The target is a DUF465 domain-containing protein from Acidithiobacillaceae.

Target sequence: MQTEHQDLKKEFPQLAARMDVLQQSNAHFAKAFDEFNALTAEIEHIERNDAATGESVLEQMKKRRLALKDEIYQIASA

Starting nanobody, numbered sequentially along the chain: DVQLVESGGGLVQPGGSLRLSCAASGFILFYTIRSWFRQAPGKEREFIGAINWRDGTTYYAVSEKGRFTISRDNSKNTLYLQMNSLRPEDTAVYYCAAGVNPNRAPDVDAIHYWGQGTLVTVSS

A model of the two together, with the target as the first chain:
């Protein structure tokens, strides 16, 4: 069953094996990947529960997640 | 955007005690793995222990078992390190750190934010 959160390896299946390698061998990549997953989980928690999080805070989280996604893609596709 | 500020370092005699503080501010609530590291002269940064801010669970490097205690004050967003039975080899700069992955808390490469450090000198 597909999960509700963003999954980078599912979104970019052609890069999944490369991402697996980078998580083990590139500290910068691993840190960015960890943060993307943590942000995704927290954003989904807020939206699923209709939590009283400020709209500005949620928007900052989403902007950070997008920036991490772009960086992860650039490293993995290089 | 996130600040971590350590305090409480100083000069102490062997056998003495110190309590270090780390005040956090900014967009810190997301970075729930809060930890202490230290760096002695000529050595690499060494993990001391961590707390998961969500549930209060603490864990320590094996080498620090029994002498150091990590605690927190949620209302002040402050992390503490109580150090007892200090020895000259505990002389180091002590750093507060914040990250997101509890499984990588001891890994310096997994830390997202560092404080500036506070010097602890244990003179013999």
């Amino acid at each position: 069953m597909q999960t509700e959160h963003q999954d980078l390896k599912k979104e970019f299946p052609q890069l999944a094996a490369r991402m697996d390698v980078l998580q083990q061998s590139n500290a910068h990549f691993a840190k960015a990947f960890d943060e993307f997953n943590a942000l995704t989980a927290e954003i989904e928690h807020i939206e699923r529960n209709d939590a009283a999080t400020g709209e500005s805070v949620l928007e900052q989280m989403k902007k950070r997640r997008l920036a991490l996604k772009d960086e992860i893609y650039q490293i993995a596709s290089a | 955007d996130v600040q971590l500020v350590e305090s409480g370092g100083g000069l102490v005699q062997p056998g003495g005690s110190l309590r270090l503080s780390c005040a956090a501010s900014g967009f810190i609530l997301f970075y729930t793995i809060r930890s202490w590291f230290r760096q002695a002269p000529g050595k690499e940064r060494e993990f001391i222990g961590a707390i998961n801010w969500r549930d209060g669970t603490t864990y320590y490097a094996v080498s620090e078992k029994g002498r150091f205690t990590i605690s927190r004050d949620n209302s002040k967003n402050t992390l503490y390190l109580q150090m007892n039975s200090l020895r000259p080899e505990d002389t180091a700069v002590y750093y507060c750190a914040a990250g997101v992955n509890p499984n990588r808390a001891p890994d310096v490469d997994a830390i997202h934010y560092w404080g500036q450090g506070t010097l602890v000198t244990v003179s013999s």

Every structure and binding outcome here comes from computation rather than measurement.

## Candidate 1: Ala110→Gln

Ala110→Gln, in the binder's CDR3 loop, is predicted to weaken binding. The original alanine just grazes target Lys31. The glutamine variant cannot be placed reliably on the target, so its contacts offer no explanation. The starting design remains the incumbent, the best design so far.

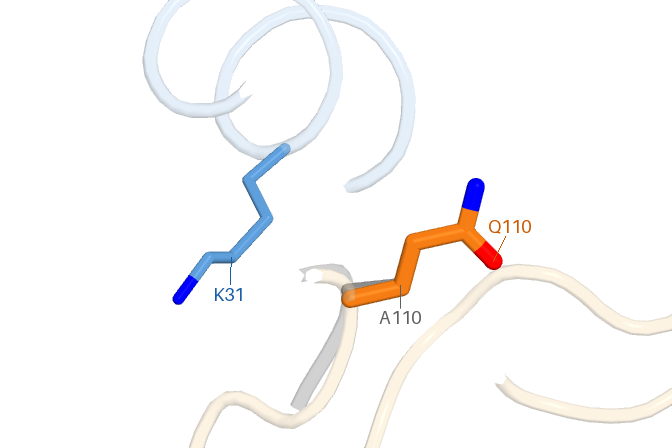
Ala110→Gln beside target Lys31, with the old side chain in gray, the new one in orange and the target in blue. These views use one predicted model apiece and draw its polar contacts as dashes; the description keeps to bonds found in a majority of the models.

## Candidate 2: Ala110→Gln and Ile111→Val

Pairing Ala110→Gln with the neighboring Ile111→Val is predicted to strengthen binding. Gln110 brushes target Ala27, Ala30, Lys31 and Asp34, while Val111 keeps isoleucine's backbone hydrogen bond to Lys31. Elsewhere, binder Phe30 leaves target Glu35, and binder Arg104 loses its salt bridge to target Asp34.

Only the valine separates this candidate from the previous one, so a smaller side chain at 111 may help the loop accommodate glutamine. Both mutations carry forward.

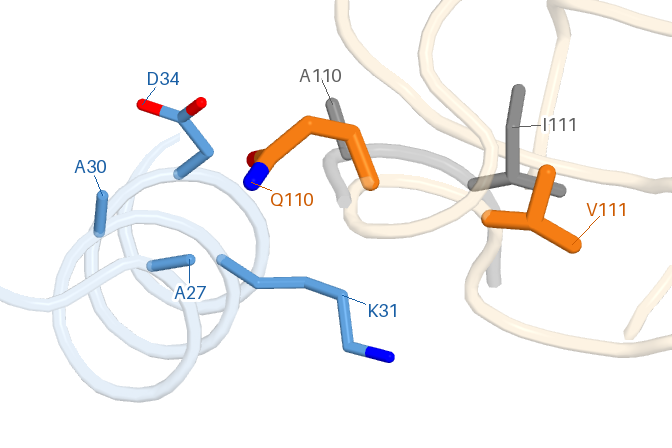
Ala110→Gln and Ile111→Val with target Ala27, Ala30, Lys31 and Asp34.

## Candidate 3: Asn101→Asp and Tyr113→Glu

Two CDR3 mutations, Asn101→Asp and Tyr113→Glu, are together predicted to weaken binding sharply. In the incumbent, Asn101 hydrogen-bonds to target Asp34, and Tyr113 skims target Glu35 and Arg64. The variant has no dependable pose. Adding two negative charges near acidic target residues plausibly causes repulsion, though neither mutation can be blamed alone. Both are dropped.

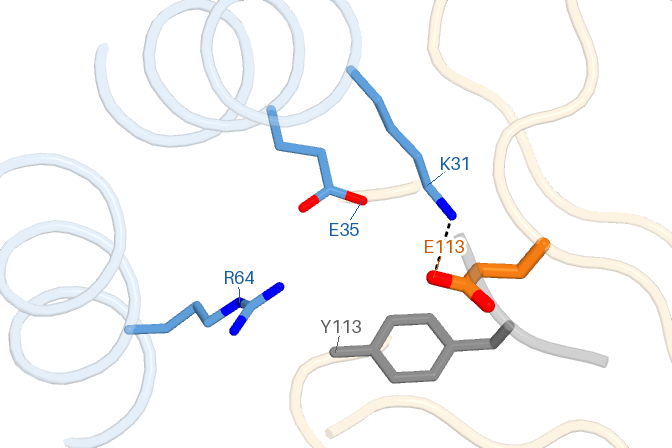
Tyr113→Glu with target Lys31, Glu35 and Arg64.

## Candidate 4: Tyr31→Ile and Gln110→Ala

With Tyr31→Ile in CDR1 and Gln110→Ala in CDR3, binding is predicted to weaken greatly. The incumbent's Tyr31 rests against target Glu35 and hydrogen-bonds to it, while Gln110 lightly touches the same helix. The variant's placement is uncertain, but isoleucine has neither tyrosine's ring nor its hydroxyl, and alanine lacks glutamine's reach. The incumbent stays.

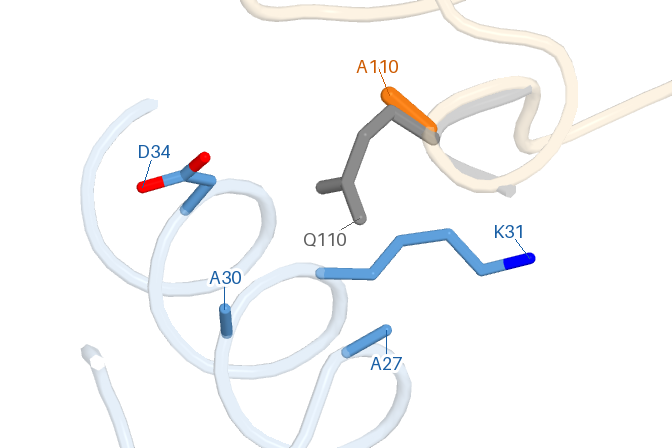
Gln110→Ala, overlaid on the incumbent's pose, with target Ala27, Ala30, Lys31 and Asp34.

## Candidate 5: Phe30→His and Tyr31→Phe

The adjacent CDR1 mutations Phe30→His and Tyr31→Phe are predicted to strengthen binding substantially. Where Phe30 lies against target Glu42 and Met61, His30 settles against Glu35, Ala38, Leu39 and Glu42 and hydrogen-bonds to Glu35. Phe31 gives up tyrosine's hydrogen bond to that glutamate but keeps the packing.

In effect, the bond to Glu35 moves one residue along the binder, to a compact ring that seems suited to this partly acidic, partly hydrophobic patch. Binder Val100, Asn101 and Asp109 also gain packing against target Glu35, Asp34 and Ala27, respectively. The mutations share the credit, and both join the incumbent.

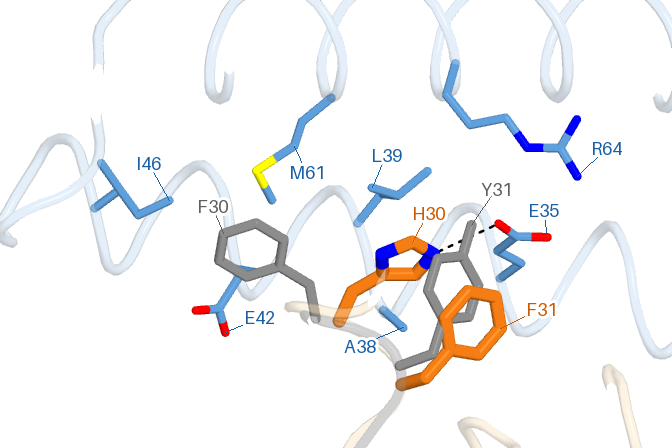
Phe30→His and Tyr31→Phe with target Glu35, Ala38, Leu39, Glu42, Ile46, Met61 and Arg64.

## Candidate 6: Leu29→Pro and Asp109→Tyr

Combining Leu29→Pro in CDR1 with Asp109→Tyr in CDR3 is predicted to weaken binding severely. Before the change, Leu29 leans on target Glu42 and Asp109 on target Ala27; afterward, no trustworthy pose emerges. Proline restricts the backbone and could distort CDR1, while tyrosine may be too bulky for aspartate's place. Neither is kept.

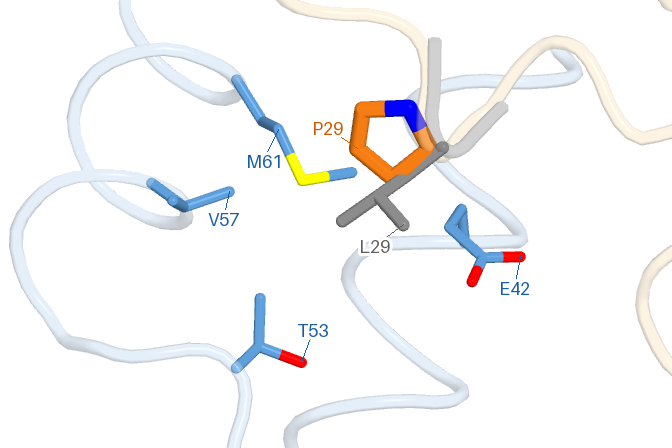
Leu29→Pro with target Glu42, Thr53, Val57 and Met61.

## Candidate 7: His30→Val

On its own, His30→Val in CDR1 is predicted to weaken binding by a wide margin. Valine still meets the hydrophobic target residues Ala38 and Leu39, but it loses the hydrogen bond to Glu35 and the packing against Glu35 and Glu42. Binder Val100 also loses contact with target Glu35, as does binder Asp109 with target Ala27.

A small hydrophobic side chain apparently serves only half of this patch, whereas histidine reaches the acidic half too. His30 stays.

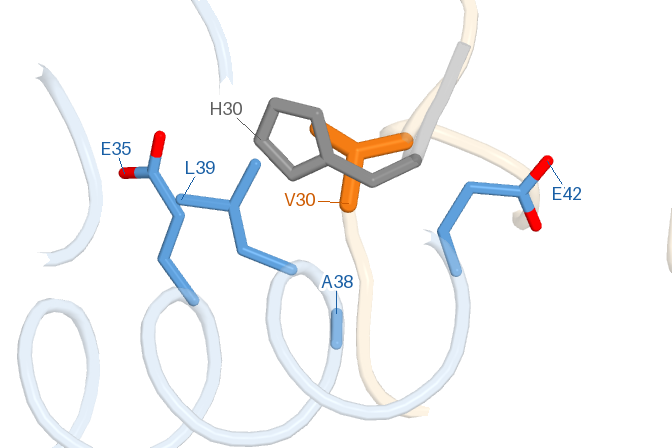
His30→Val with target Glu35, Ala38, Leu39 and Glu42.

## Candidate 8: His112→Phe

In CDR3, His112→Phe is predicted to weaken binding greatly. The histidine sits against target Lys31 and Glu35 and hydrogen-bonds to the Lys31 backbone. Phenylalanine offers a ring without the nitrogens needed for that bond. This suggests that polarity matters here, although the variant's pose is too uncertain to confirm it. The incumbent holds.

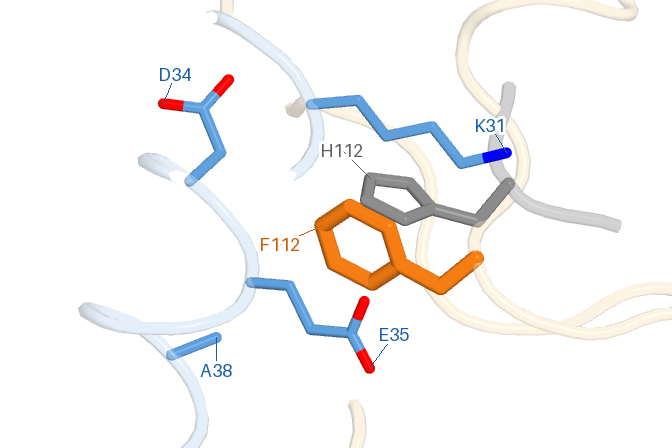
His112→Phe with target Lys31, Asp34, Glu35 and Ala38.

## Candidate 9: Phe31→His and Arg104→Tyr

Binding is predicted to weaken sharply when Phe31→His in CDR1 accompanies Arg104→Tyr in CDR3. The incumbent's Phe31 presses against target Glu35, and its Arg104 hydrogen-bonds to the backbone of target Gln23. A more polar ring at 31 or the loss of arginine's long, charged side chain could be responsible, but there is no reliable new pose to consult. Both mutations are set aside.

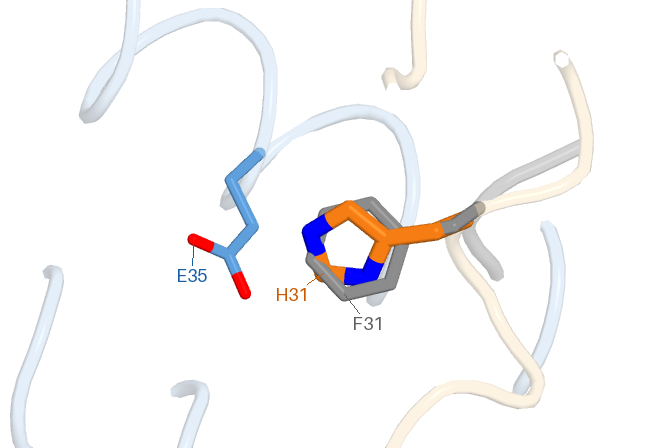
Phe31→His beside target Glu35.

## Candidate 10: Arg104→Gln

The single CDR3 mutation Arg104→Gln is predicted to weaken binding substantially. Arginine's hydrogen bond to the target Gln23 backbone disappears, and glutamine finds no lasting contact in its place. Binder Asp109 also comes away from target Ala27. Glutamine can donate hydrogen bonds, but it is shorter and neutral, so reach or charge is probably what this position needs. Arg104 is retained.

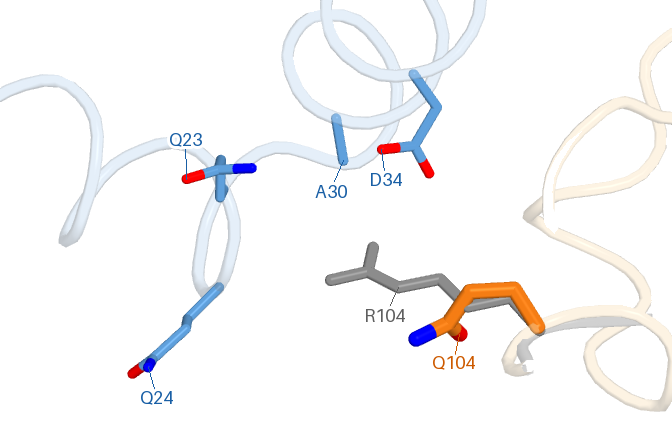
Arg104→Gln with target Gln23, Gln24, Ala30 and Asp34.

## Candidate 11: Phe27→Val and Val111→Asp

Together, Phe27→Val in CDR1 and Val111→Asp in CDR3 are predicted to weaken binding severely. In the incumbent, Phe27 spans target Gln60, Met61 and Arg64, and Val111 makes a backbone hydrogen bond to target Lys31. The variant cannot be positioned with confidence. Valine may be too short to cover the first patch, and a charge at 111 might unsettle the loop. Neither mutation advances.

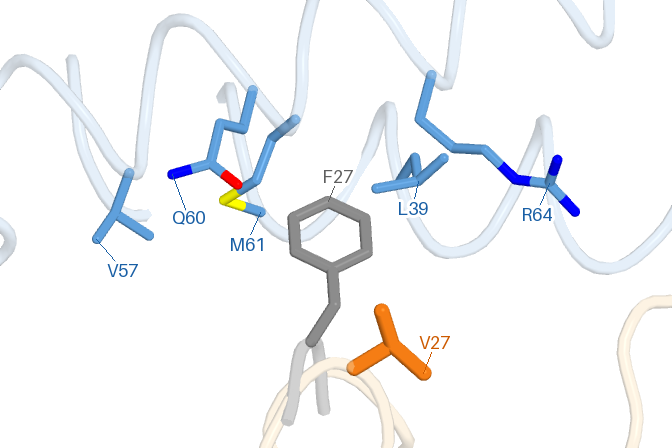
Phe27→Val, overlaid on the incumbent's pose, with target Leu39, Val57, Gln60, Met61 and Arg64.

## Candidate 12: Phe27→Met and His112→Asn

Phe27→Met in CDR1 plus His112→Asn in CDR3 leaves predicted binding about the same. Long, flexible methionine covers target Gln60, Met61 and Arg64, as phenylalanine does. Asn112 loses histidine's contacts with target Lys31 but stays against Glu35 and hydrogen-bonds to it. Meanwhile, binder His30 shifts its hydrogen bond from target Glu35 to Glu42, trading packing on Glu35 and Ala38 for Ile46 and Met61.

The replacements seem to preserve the essentials: hydrophobic reach at 27 and polarity at 112. With no clear gain, the incumbent stays.

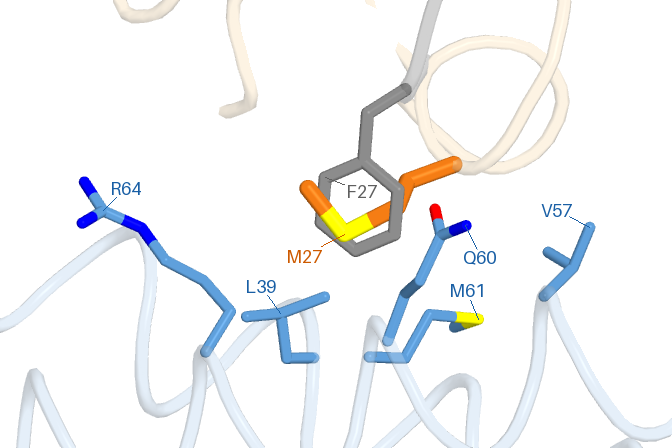
Phe27→Met with target Leu39, Val57, Gln60, Met61 and Arg64.

## Candidate 13: Thr32→Lys

Thr32→Lys, in CDR1, is predicted to strengthen binding. Threonine has no consistent contact with the target, whereas lysine forms a salt bridge with target Glu42. The likely explanation is that the longer side chain carries a positive charge to an acidic residue that threonine cannot reach, putting an idle position to work. Lys32 becomes part of the incumbent.

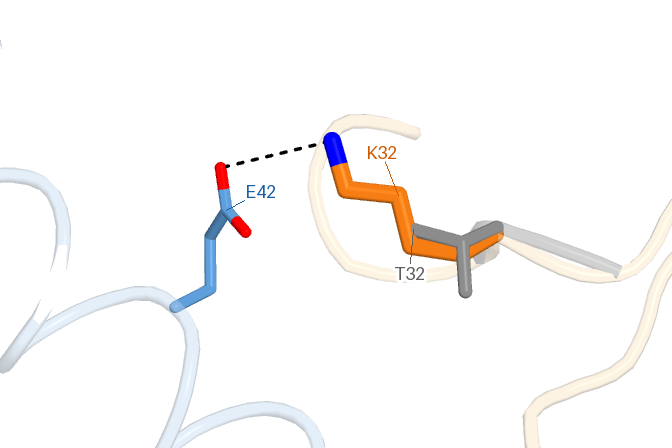
Thr32→Lys beside target Glu42.

## Candidate 14: Phe27→Ile and His30→Trp

The CDR1 pair Phe27→Ile and His30→Trp is predicted to weaken binding greatly. Ile27 keeps target Met61 and Arg64 but misses Gln60. Trp30 lies against target Glu42 and Met61, giving up histidine's contacts with Glu35, Ala38 and Leu39.

The binder also loses the Lys32 salt bridge, Leu29's packing on target Met61 and Val100's on target Glu35, though its Gln110 gains a hydrogen bond to the target Ala27 backbone. Bulky tryptophan may displace the loop, but isoleucine could contribute too. Both are dropped.

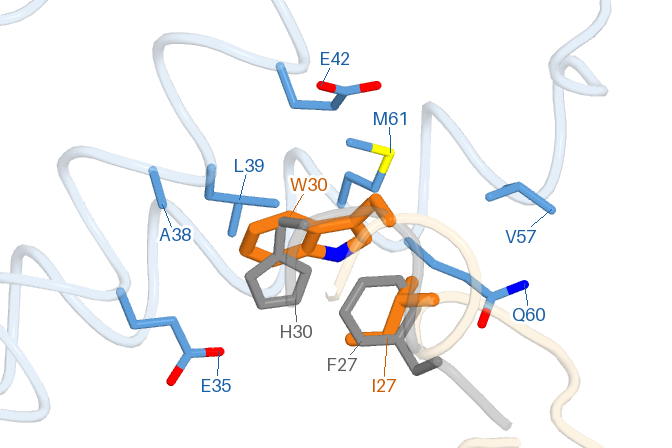
His30→Trp and Phe27→Ile with target Glu35, Ala38, Leu39, Glu42, Val57, Gln60 and Met61.

## Candidate 15: Phe31→Leu and Gln110→Ala

With Phe31→Leu in CDR1 and Gln110→Ala in CDR3, predicted binding weakens sharply. Leucine fails to hold the ring's contact with target Glu35, and alanine grazes only Lys31 of the four target residues that glutamine touches. Binder Val100, Asn101 and Asp109 also lose the packing gained in candidate 5. A flat ring at 31 may help seat CDR3, but its effect cannot be separated from that of shortening residue 110. The incumbent is unchanged.

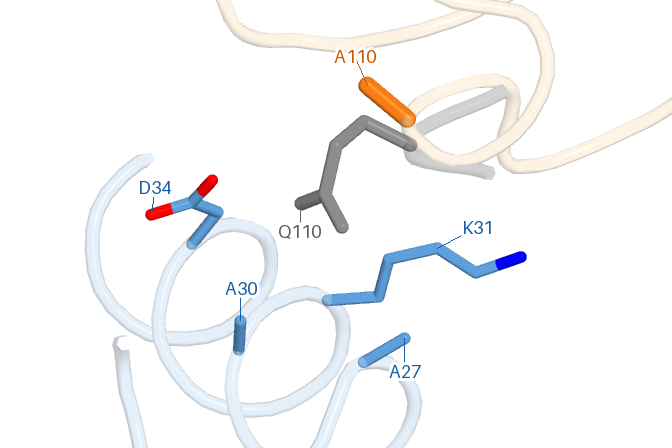
Gln110→Ala with target Ala27, Ala30, Lys31 and Asp34.

## Candidate 16: Val100→Arg and Val111→Trp

Enlarging two CDR3 residues through Val100→Arg and Val111→Trp is predicted to weaken binding severely. The incumbent's Val100 nestles against target Asp34, Glu35 and Ala38, while Val111 bonds to target Lys31 through the backbone. Arginine's charge suits those acidic neighbors, but there may be no room for it, or for tryptophan. Without a credible pose, crowding remains a guess. Both valines stay.

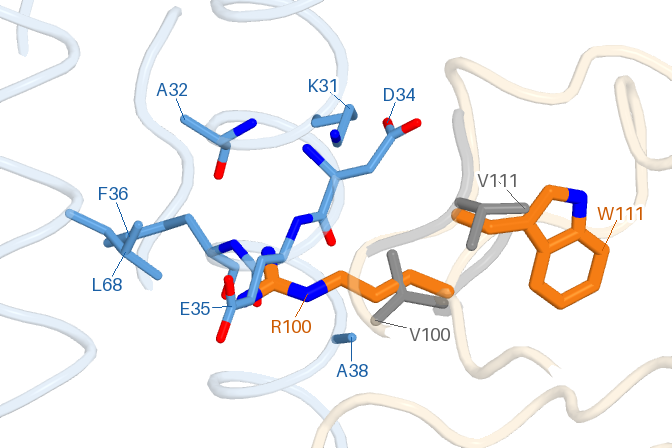
Val100→Arg and Val111→Trp, overlaid on the incumbent's pose, with target Lys31, Ala32, Asp34, Glu35, Phe36, Ala38 and Leu68.

## Candidate 17: Phe27→Ser and Asn101→Gln

Phe27→Ser in CDR1, alongside Asn101→Gln in CDR3, is predicted to weaken binding. Small, polar serine loses all of phenylalanine's packing against target Gln60, Met61 and Arg64. Gln101 preserves both the hydrogen bond and the packing with target Asp34. The contacts point toward position 27 as the cause, although neither mutation is tested alone. Neither is adopted.

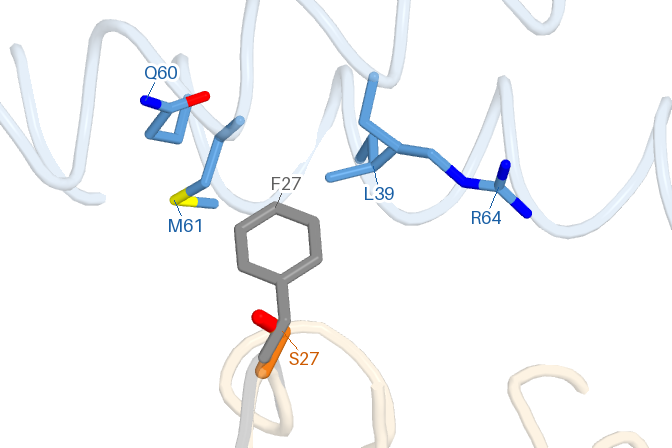
Phe27→Ser with target Leu39, Gln60, Met61 and Arg64.

## What the predictions favor

The best design overall is candidate 13, which carries Phe30→His, Tyr31→Phe, Thr32→Lys, Ala110→Gln and Ile111→Val. It is predicted to bind far more strongly than the start, with moderate confidence in the modelled interface.

Final sequence: DVQLVESGGGLVQPGGSLRLSCAASGFILHFKIRSWFRQAPGKEREFIGAINWRDGTTYYAVSEKGRFTISRDNSKNTLYLQMNSLRPEDTAVYYCAAGVNPNRAPDVDQVHYWGQGTLVTVSS

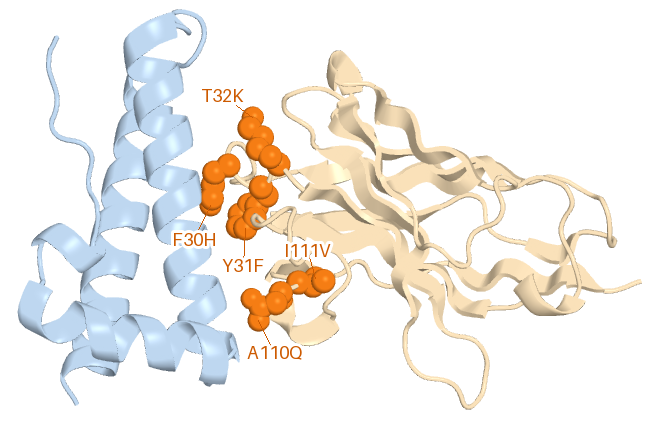
The final complex, with the target in pale blue, the binder in pale orange and side chains that differ from the start as orange spheres.

The predictions favor a binder that uses mainly CDR1 and CDR3 to engage the target's acidic helical face at Asp34, Glu35 and Glu42. Each acid has a partner: binder Asn101 hydrogen-bonds to Asp34, His30 does so to Glu35, and Lys32 joins Arg54 of CDR2 in forming salt bridges with Glu42. Single mutations give the clearest support to a compact polar ring at binder position 30, long positive side chains at 32 and 104, and a polar residue at 112, although Arg104 is not among the final model's main contacts.

Paired mutations suggest, less directly, that the binder needs a long hydrophobic side chain at 27 to cover target Gln60, Met61 and Arg64. They also favor phenylalanine at 31, a small hydrophobic residue at 100, and glutamine at 110 when valine sits at 111.

The changes to avoid are shortening side chains that reach the target, removing polarity at 30 or 112, and probably adding negative charge near the acidic helix, proline at 29, or bulk at 30, 100, 109 or 111.